# Designing a nanobody against a DUF4180 protein

The target is a DUF4180 domain-containing protein from Alphaproteobacteria: MTGQVTDIGALRAFVWNAEGPLLATSRDASDLVGEAFSADARLVVVPVERLGGDFLKLSSGLAGEVLQKFVNYGLKIAILGDVSAASAASGPLRDFIYESNRGKSVWFAPDMAALEALVARG

Our starting nanobody, numbered sequentially rather than by an antibody scheme: QLQLVESGGGLVQAGGSMRLSCAASGFSDNLRMGWHRQAPGKQRELVAKIFAEFTKYDDSVKGRFTISRDNTKNTVYLQMNSLKVEDTAVYYCAALIRGDLPTYKYWGQGTQVTVSS

Folding the sequences together gives this model.
């Protein structure tokens, strides 16, 4: 399974399906960048169900490596879904989400309405 | 500033091969590049595109055409093998700056490829 292309605000987005292999490695991130490139997308949306188990544990380095890869390729990336339990359990993750959402490249949104608001803000 | 200059076009017999080149000044690793073609009376269509290690081909040329990049020469190539009469078109090199625009902004002047039977 791959994903669907849709417009979210002014951005052409590639939205990964919730079912499928996990985003667990740098190679998985590279494959996703390739799918976004094929779709001419400017935004990639990853449902939380597709995150590997260590992604939200910042000490693993996985989130940093994966998210920076998208930024380096000039793609916006959004994590879509509820991460409140992980955020409550980790001050560093909470701070990372807060600072990410103040920017223009990496977003954490609990649902599509919140993501649309982040895209509209720019 | 980004400039694109195509070369390598011409006349070739069906079944033959030809290599197009696109020299880019100001080229960077983040530059999305591609080859498009326009046959008389038809809309311009994507042939192949390249970005970093990623490539994509139109189904009509898959297996016959290869896009590649030589960063040391700031040049993108289109190797065209097993050419068919329906490949006859003006071929354009195009580029998109990373993160700036949703569509190709920079275009070369085009090079004619004519495939004779």
């Amino acid at each position: 399974m791959t994903g669907q292309v849709t417009d979210i605000g002014a951005l052409r987005a590639f939205v990964w399906n919730a079912e499928g292999p996990l985003l667990a490695t740098s190679r998985d991130a590279s494959d996703l960048v390739g799918e976004a490139f094929s779709a001419d997308a400017r935004l990639v949306v990853v449902p939380v169900e597709r995150l590997g188990g260590d992604f939200l544990k910042l000490s693993s380095g996985l989130a940093g490596e994966v998210l920076q890869k998208f930024v380096n390729y000039g793609l916006k990336i959004a994590i879509l879904g509820d991460v409140s339990a992980a955020s409550a359990a980790s001050g560093p993750l909470r701070d990372f989400i807060y600072e990410s959402n103040r920017g223009k490249s990496v977003w954490f949104a609990p649902d599509m309405a919140a993501l649309e608001a982040l895209v509209a803000r720019g | 500033q980004l400039q694109l200059v195509e070369s390598g076009g011409g006349l070739v017999q069906a079944g033959g091969s030809m290599r197009l080149s696109c020299a880019a000044s100001g080229f960077s690793d983040n530059l999305r590049m591609g080859w498009h073609r326009q046959a008389p009376g038809k809309q311009r269509e994507l042939v192949a595109k390249i970005f970093a290690e990623f490539t994509k081909y139109d189904d009509s040329v898959k297996g016959r055409f290869t896009i590649s990049r030589d960063n040391t020469k700031n040049t993108v190539y289109l190797q065209m093998n097993s050419l068919k009469v329906e490949d006859t078109a003006v071929y354009y090199c195009a580029a998109l700056i990373r993160g700036d625009l949703p569509t190709y902004k920079y275009w070369g002047q085009g090079t004619q490829v004519t495939v004779s039977s």

Nothing here comes from a binding measurement; every structure and outcome is predicted.

## Trial 1: I50K+K56Q

We begin with I50K+K56Q, and the nanobody is predicted to bind worse. In its CDR2 loop, Ile50 only grazes target Phe37, while Lys56 rests against target Ser38 and hydrogen-bonds to its backbone. The variant cannot be placed reliably on the target, so we cannot tell which swap does the harm. The starting design remains our baseline, the best so far.

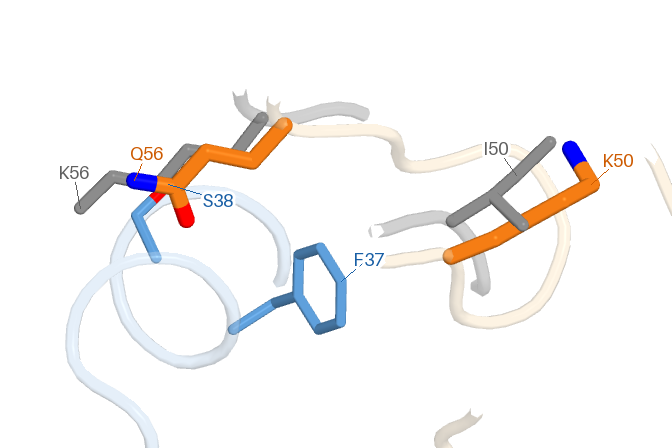
I50K+K56Q near target Phe37 and Ser38, with old side chains in gray, new ones in orange and target residues in blue. Throughout, dashed lines are the polar contacts of just the one model drawn; the text counts only contacts that most of the models share.

## Trial 2: F51A

With F51A, computed binding goes down. The binder's Phe51 lies against two target rings, Phe37 and Tyr73. We have no dependable structure for the alanine variant, but a methyl group is probably too small to replace that aromatic packing. We keep Phe51.

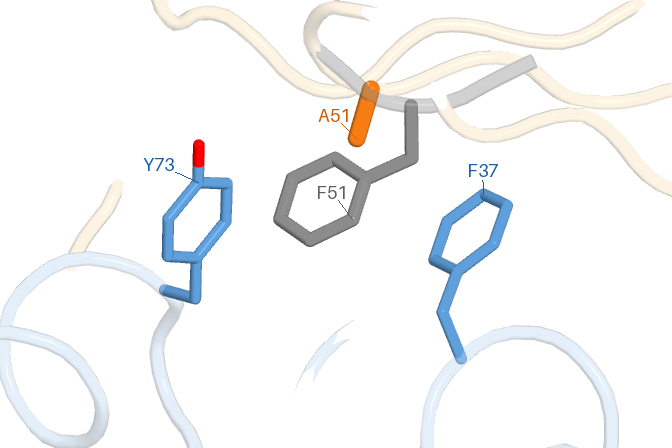
F51A beside target Phe37 and Tyr73.

## Trial 3: F54T+K56Q

Next comes F54T+K56Q, which is predicted to bind worse. The binder's Phe54 covers a helical patch of the target made of Ser30, Val33, Gly34, Phe37 and Tyr73. A small, polar threonine would presumably cover less of it. However, Lys56 changes too, and no clear binding mode emerges, so we cannot divide the blame. Neither swap stays.

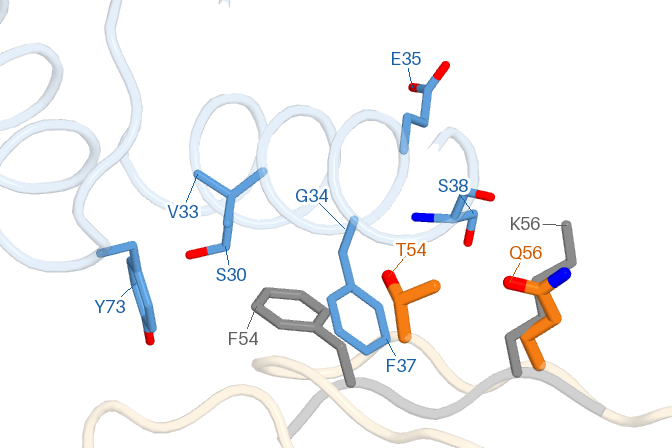
F54T+K56Q with target residues including Val33, Gly34, Phe37, Ser38 and Tyr73.

## Trial 4: K49F+K56Q

When we try K49F+K56Q, computed binding goes down. In the baseline, Lys49 leans on target Phe37, hydrogen-bonds to its backbone and forms a salt bridge with target Asp40. Phenylalanine can supply neither polar interaction, which may matter, although the variant's position is uncertain. We drop the pair, noting that K56Q has appeared only alongside other swaps.

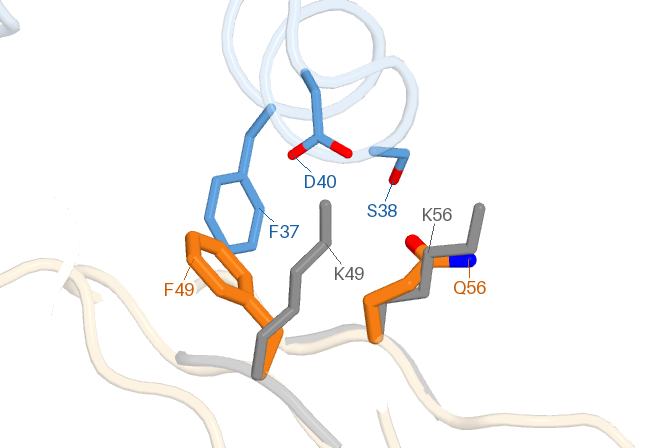
K49F+K56Q, superimposed on the baseline's pose, near target Phe37, Ser38 and Asp40.

## Trial 5: R32F+F51W

The pair R32F+F51W is predicted to bind worse. Arg32, in the binder's CDR1, only brushes target Phe37, Tyr73 and Leu75, while Phe51 already sits against the first two. The new rings may crowd this spot, but without a trustworthy model of the complex that remains a guess. The baseline stands.

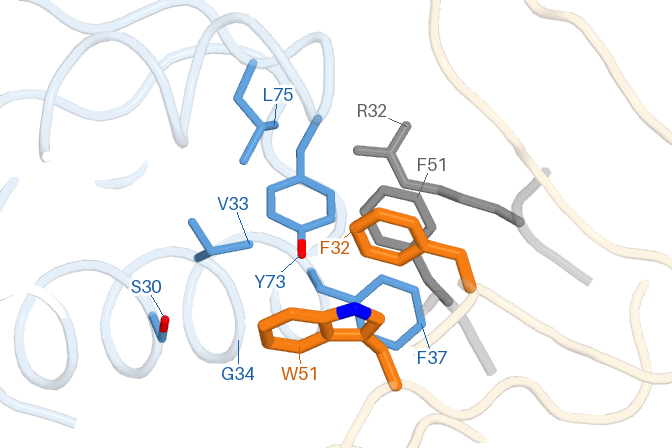
R32F+F51W among target residues including Val33, Phe37, Tyr73 and Leu75.

## Trial 6: R98F

Now we make R98F in CDR3, and computed binding goes up sharply. The arginine touches target Gly74 and hydrogen-bonds to the backbone of target Asn72; the phenylalanine instead lies against target Arg42. Elsewhere, the binder's Arg32 gains a hydrogen bond to the backbone of target Tyr73.

Why might this help? A neutral ring can pack along an arginine without the repulsion a second positive charge would bring. This becomes the baseline.

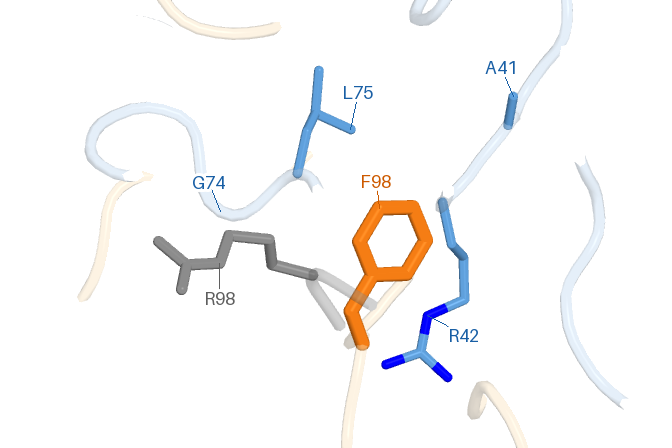
R98F, with the old binder superimposed on the new pose, near target Ala41, Arg42, Gly74 and Leu75.

## Trial 7: T55I+P102S

Add T55I+P102S, and the design is predicted to bind better. Binder position 55 skims target Phe37 before and after, and position 102 has no lasting contact either way, so their own contacts do not explain the gain.

The binder's Asp100, however, picks up a salt bridge to target Lys104 and, through its backbone, a hydrogen bond to target Lys76. Perhaps removing proline lets CDR3 settle differently, though neither swap is tested alone. We carry both forward.

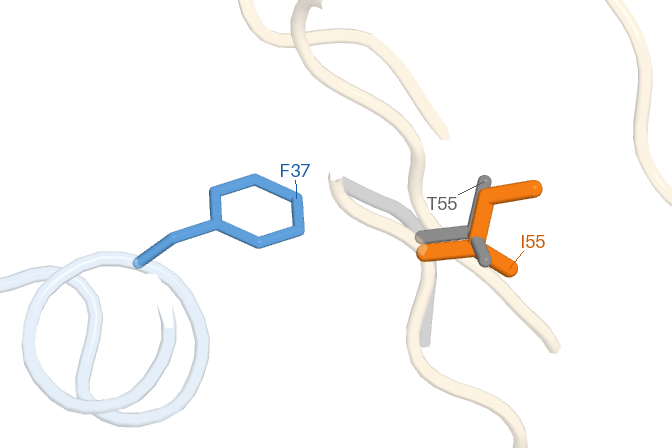
T55I beside target Phe37.

## Trial 8: R32N

With R32N, the nanobody is predicted to bind far worse. Asparagine still touches target Phe37 but lacks arginine's hydrogen bond to the backbone of target Tyr73, probably because it is too short. CDR3 contacts also shift: Leu96 leaves target Asp40, while Phe98 meets target Leu75 and the Ser102 backbone bonds to target Arg42. Those additions apparently do not compensate, and we keep Arg32.

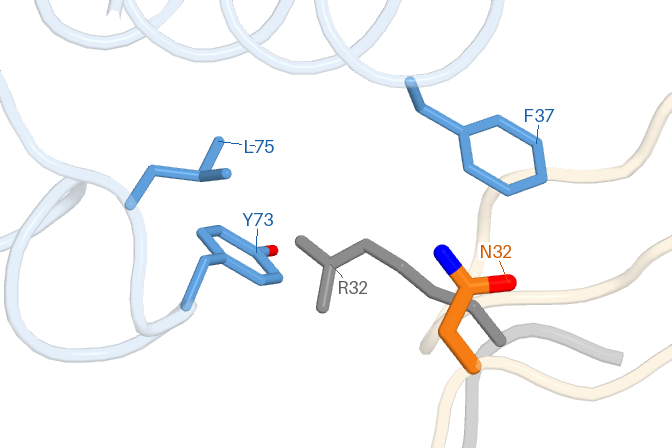
R32N near target Phe37, Tyr73 and Leu75.

## Trial 9: R32L+K49G+I50Y

For R32L+K49G+I50Y, computed binding goes down steeply. In the baseline, Arg32 and Lys49 between them hydrogen-bond to the target backbone at Tyr73, Phe37 and Ser38, and Lys49 pairs with target Asp40. Leucine and glycine have no side-chain groups for those jobs, and tyrosine adds bulk where Ile50 hardly meets the target. Any of these could matter, since the variant finds no convincing placement. We discard all three.

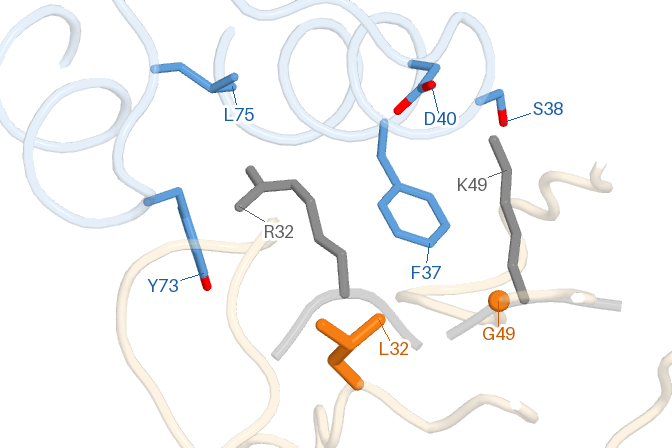
R32L and K49G with target Phe37, Ser38, Asp40, Tyr73 and Leu75.

## Trial 10: K56R+L96D+L101R

The combination K56R+L96D+L101R is predicted to bind worse. The binder's Arg56 actually adds contacts, touching target Phe37 and hydrogen-bonding to target Ser38 and the Gly34 backbone. But Asp96 loses leucine's packing against target Asp40, and Arg101 gives up target Leu11 and Gly122 for a glancing touch on Arg42.

Other contacts rearrange too. The binder's Arg32 trades its bond to target Tyr73 for a salt bridge with Asp40, and binder Asp100 loses its bond to target Lys76. Replacing two leucines with charged residues plausibly costs more than Arg56 offers, and the baseline holds.

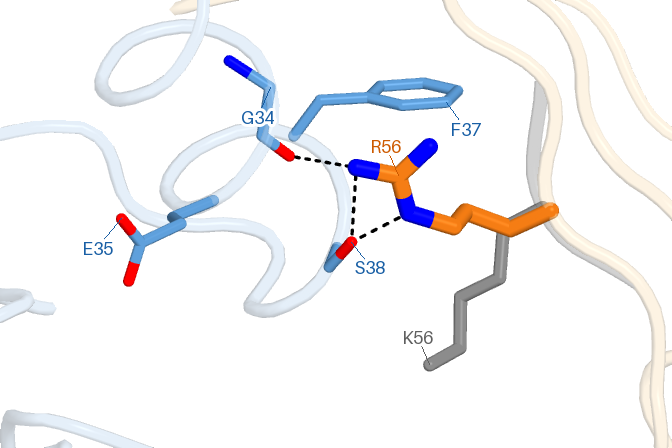
K56R alongside target Gly34, Glu35, Phe37 and Ser38.

## Trial 11: F54I

On its own, F54I sends computed binding far down. The binder's Phe54 spans target Val33, Gly34, Phe37 and Tyr73, whereas the isoleucine variant yields no reliable complex. Being hydrophobic is apparently not enough here. Glycine leaves a shallow spot on a helix, which a flat ring may fit better than a branched chain. Phe54 stays.

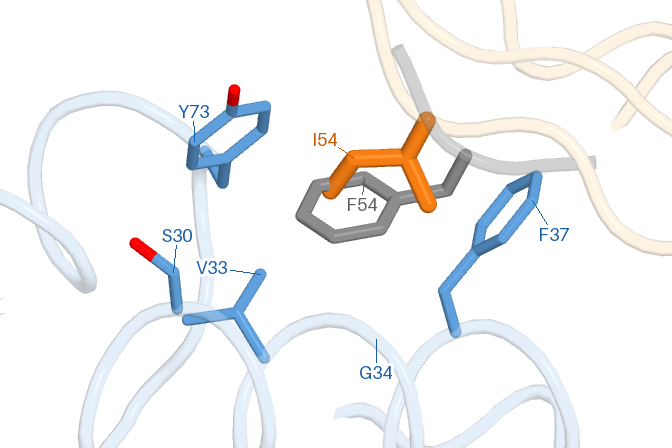
F54I with target Ser30, Val33, Gly34, Phe37 and Tyr73.

## Trial 12: R32H+I55M+F98R

We turn to R32H+I55M+F98R, which is predicted to bind much worse. Its contacts are too uncertain to read, but earlier trials help. It reverses the favorable swap beside target Arg42, and it shortens the binder residue that reaches the backbone of target Tyr73. Both probably contribute, while the effect of Met55, at the fringe of the interface, is unknown. We keep none of them.

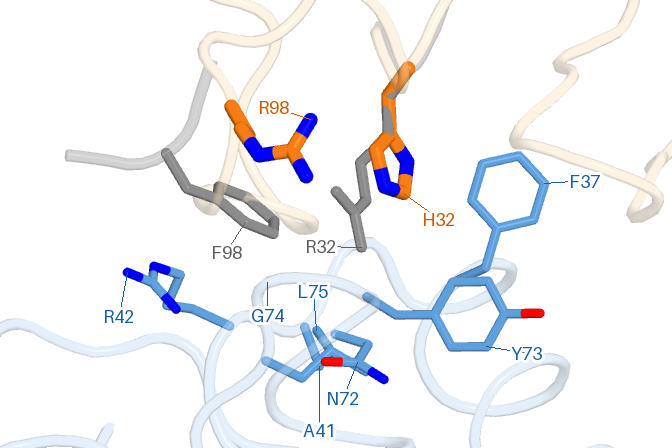
R32H and F98R, overlaid on the baseline's pose, with target residues including Phe37, Arg42 and Tyr73.

## Trial 13: F98L

After F98L, computed binding goes down. Leucine still rests on target Arg42, although the binder's Leu96 loses its contact with target Asp40. The contacts explain this only partly; a broad ring may suit arginine's flat end better, or hold the loop more steadily. We stay with Phe98.

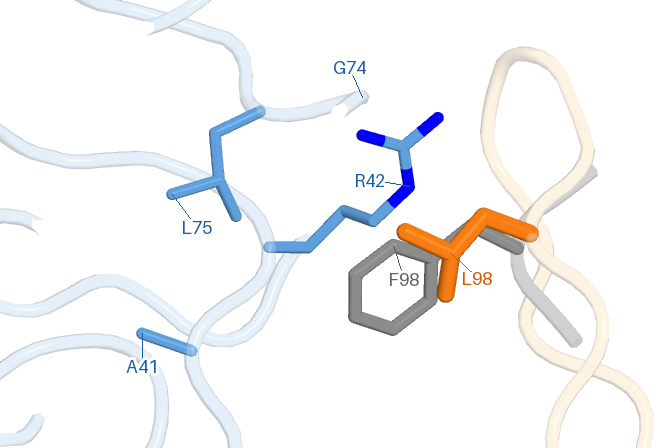
F98L near target Ala41, Arg42, Gly74 and Leu75.

## Trial 14: E53Y+K56H

With E53Y+K56H, the design is predicted to bind far worse. The binder's Glu53 hydrogen-bonds to target Tyr73, whereas Tyr53 only grazes that residue and target Ser30. His56 keeps its packing against target Ser38 and adds a hydrogen bond there, but binder Asp100 loses its bond to target Lys76. Losing Glu53 is a reasonable suspect, though the pair cannot prove it. The baseline is unchanged.

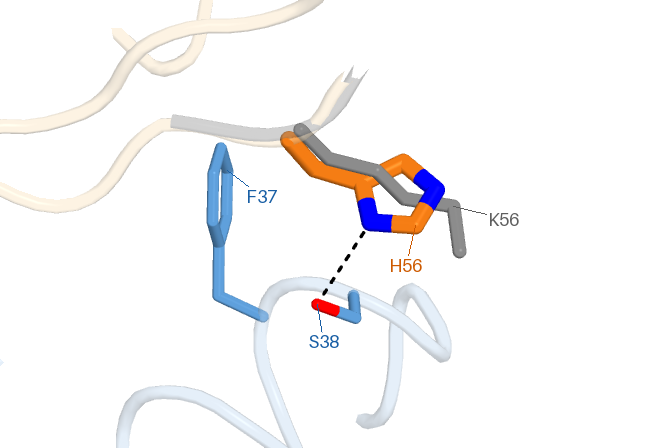
K56H beside target Phe37 and Ser38.

## Trial 15: G99E+L101F+K105R

For G99E+L101F+K105R, all in CDR3, computed binding goes up. Where Leu101 touches only target Leu11 and Gly122, Phe101 also reaches target Lys76, Lys104, Trp107 and Val119. The binder's Arg105 forms a salt bridge with target Asp40, while the lysine it replaces has no steady partner.

Glu99 loses glycine's backbone hydrogen bond to target Arg42, but the backbones of binder Asp100 and Ser102 take over, and Phe98 adds a contact with target Ala41. Fuller packing and the new charge pair are both plausible causes. All three swaps enter the baseline together.

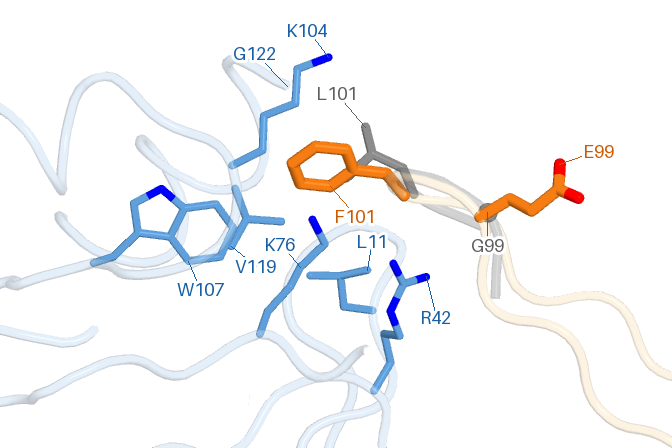
G99E and L101F among target Leu11, Arg42, Lys76, Lys104, Trp107, Val119 and Gly122.

## Trial 16: K49E

The charge reversal K49E is predicted to bind much worse. Glutamate still touches target Phe37, but lysine's hydrogen bonds to the target backbone are gone, and a negative charge now sits near target Asp40. The binder's Arg32 pairs with that aspartate and lets go of target Tyr73. Repulsion and lost hydrogen bonds likely act together, and we retain Lys49.

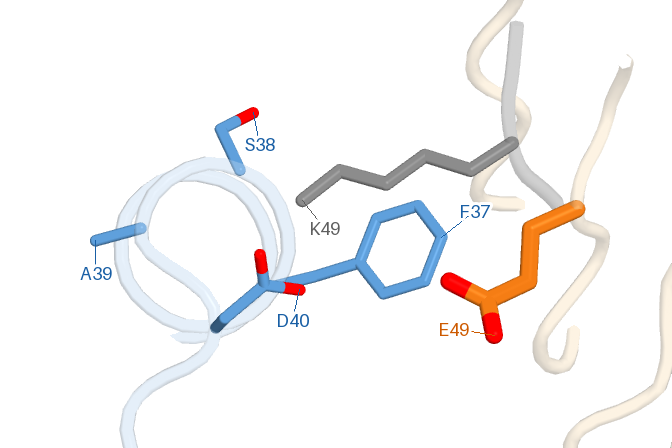
K49E near target Phe37, Ser38, Ala39 and Asp40.

## Trial 17: F51R+A52L+T103Y

With F51R+A52L+T103Y, computed binding goes down a long way. Arginine replaces the binder ring that lies against target Phe37 and Tyr73. The other swaps enlarge residues that only brush the target, Ala52 at Tyr73 and Thr103 at Arg42. Blaming the lost ring would agree with F51A, but we have no credible structure to check. We leave the baseline as it is.

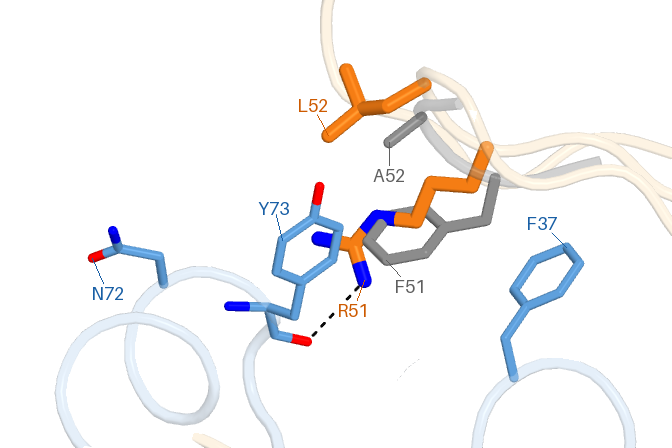
F51R and A52L beside target Phe37, Asn72 and Tyr73.

## The resulting design: T55I+R98F+G99E+L101F+P102S+K105R

Our best design collects the swaps from trials 6, 7 and 15. It is predicted to bind far better than the start, and its interface is modelled with confidence.

Its sequence is: QLQLVESGGGLVQAGGSMRLSCAASGFSDNLRMGWHRQAPGKQRELVAKIFAEFIKYDDSVKGRFTISRDNTKNTVYLQMNSLKVEDTAVYYCAALIFEDFSTYRYWGQGTQVTVSS

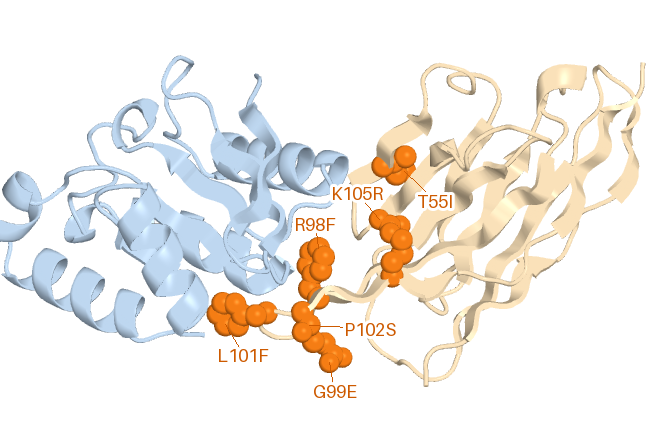
The whole final complex, with the target in pale blue, the binder in pale orange and side chains that differ from the start as orange spheres.

## What this target wants from a binder

Around the target's Phe37 and Tyr73, the predictions favor phenylalanines at binder positions 51 and 54, with polar partners close by. Lys49 supplies a long, positive side chain that reaches both target Asp40 and the nearby backbone. Arg32 reaches the backbone of target Tyr73. Glu53 also bonds to that tyrosine, though its contribution is never isolated.

In CDR3, they favor phenylalanine at position 98, against target Arg42. They also favor a loop with Phe101 by target Leu11 and Trp107, Asp100 paired with target Lys104, Arg105 paired with target Asp40, and backbone groups available to Arg42. The evidence for that arrangement comes from grouped swaps, so treat it as a package.

What should we avoid? Single swaps argue against a negative charge at binder position 49, a short side chain at 32, and giving up the rings at 51, 54 or 98, even for isoleucine at 54 or leucine at 98. And extra hydrogen bonds at one position do not guarantee better predicted binding, so always ask what the rest of the interface loses.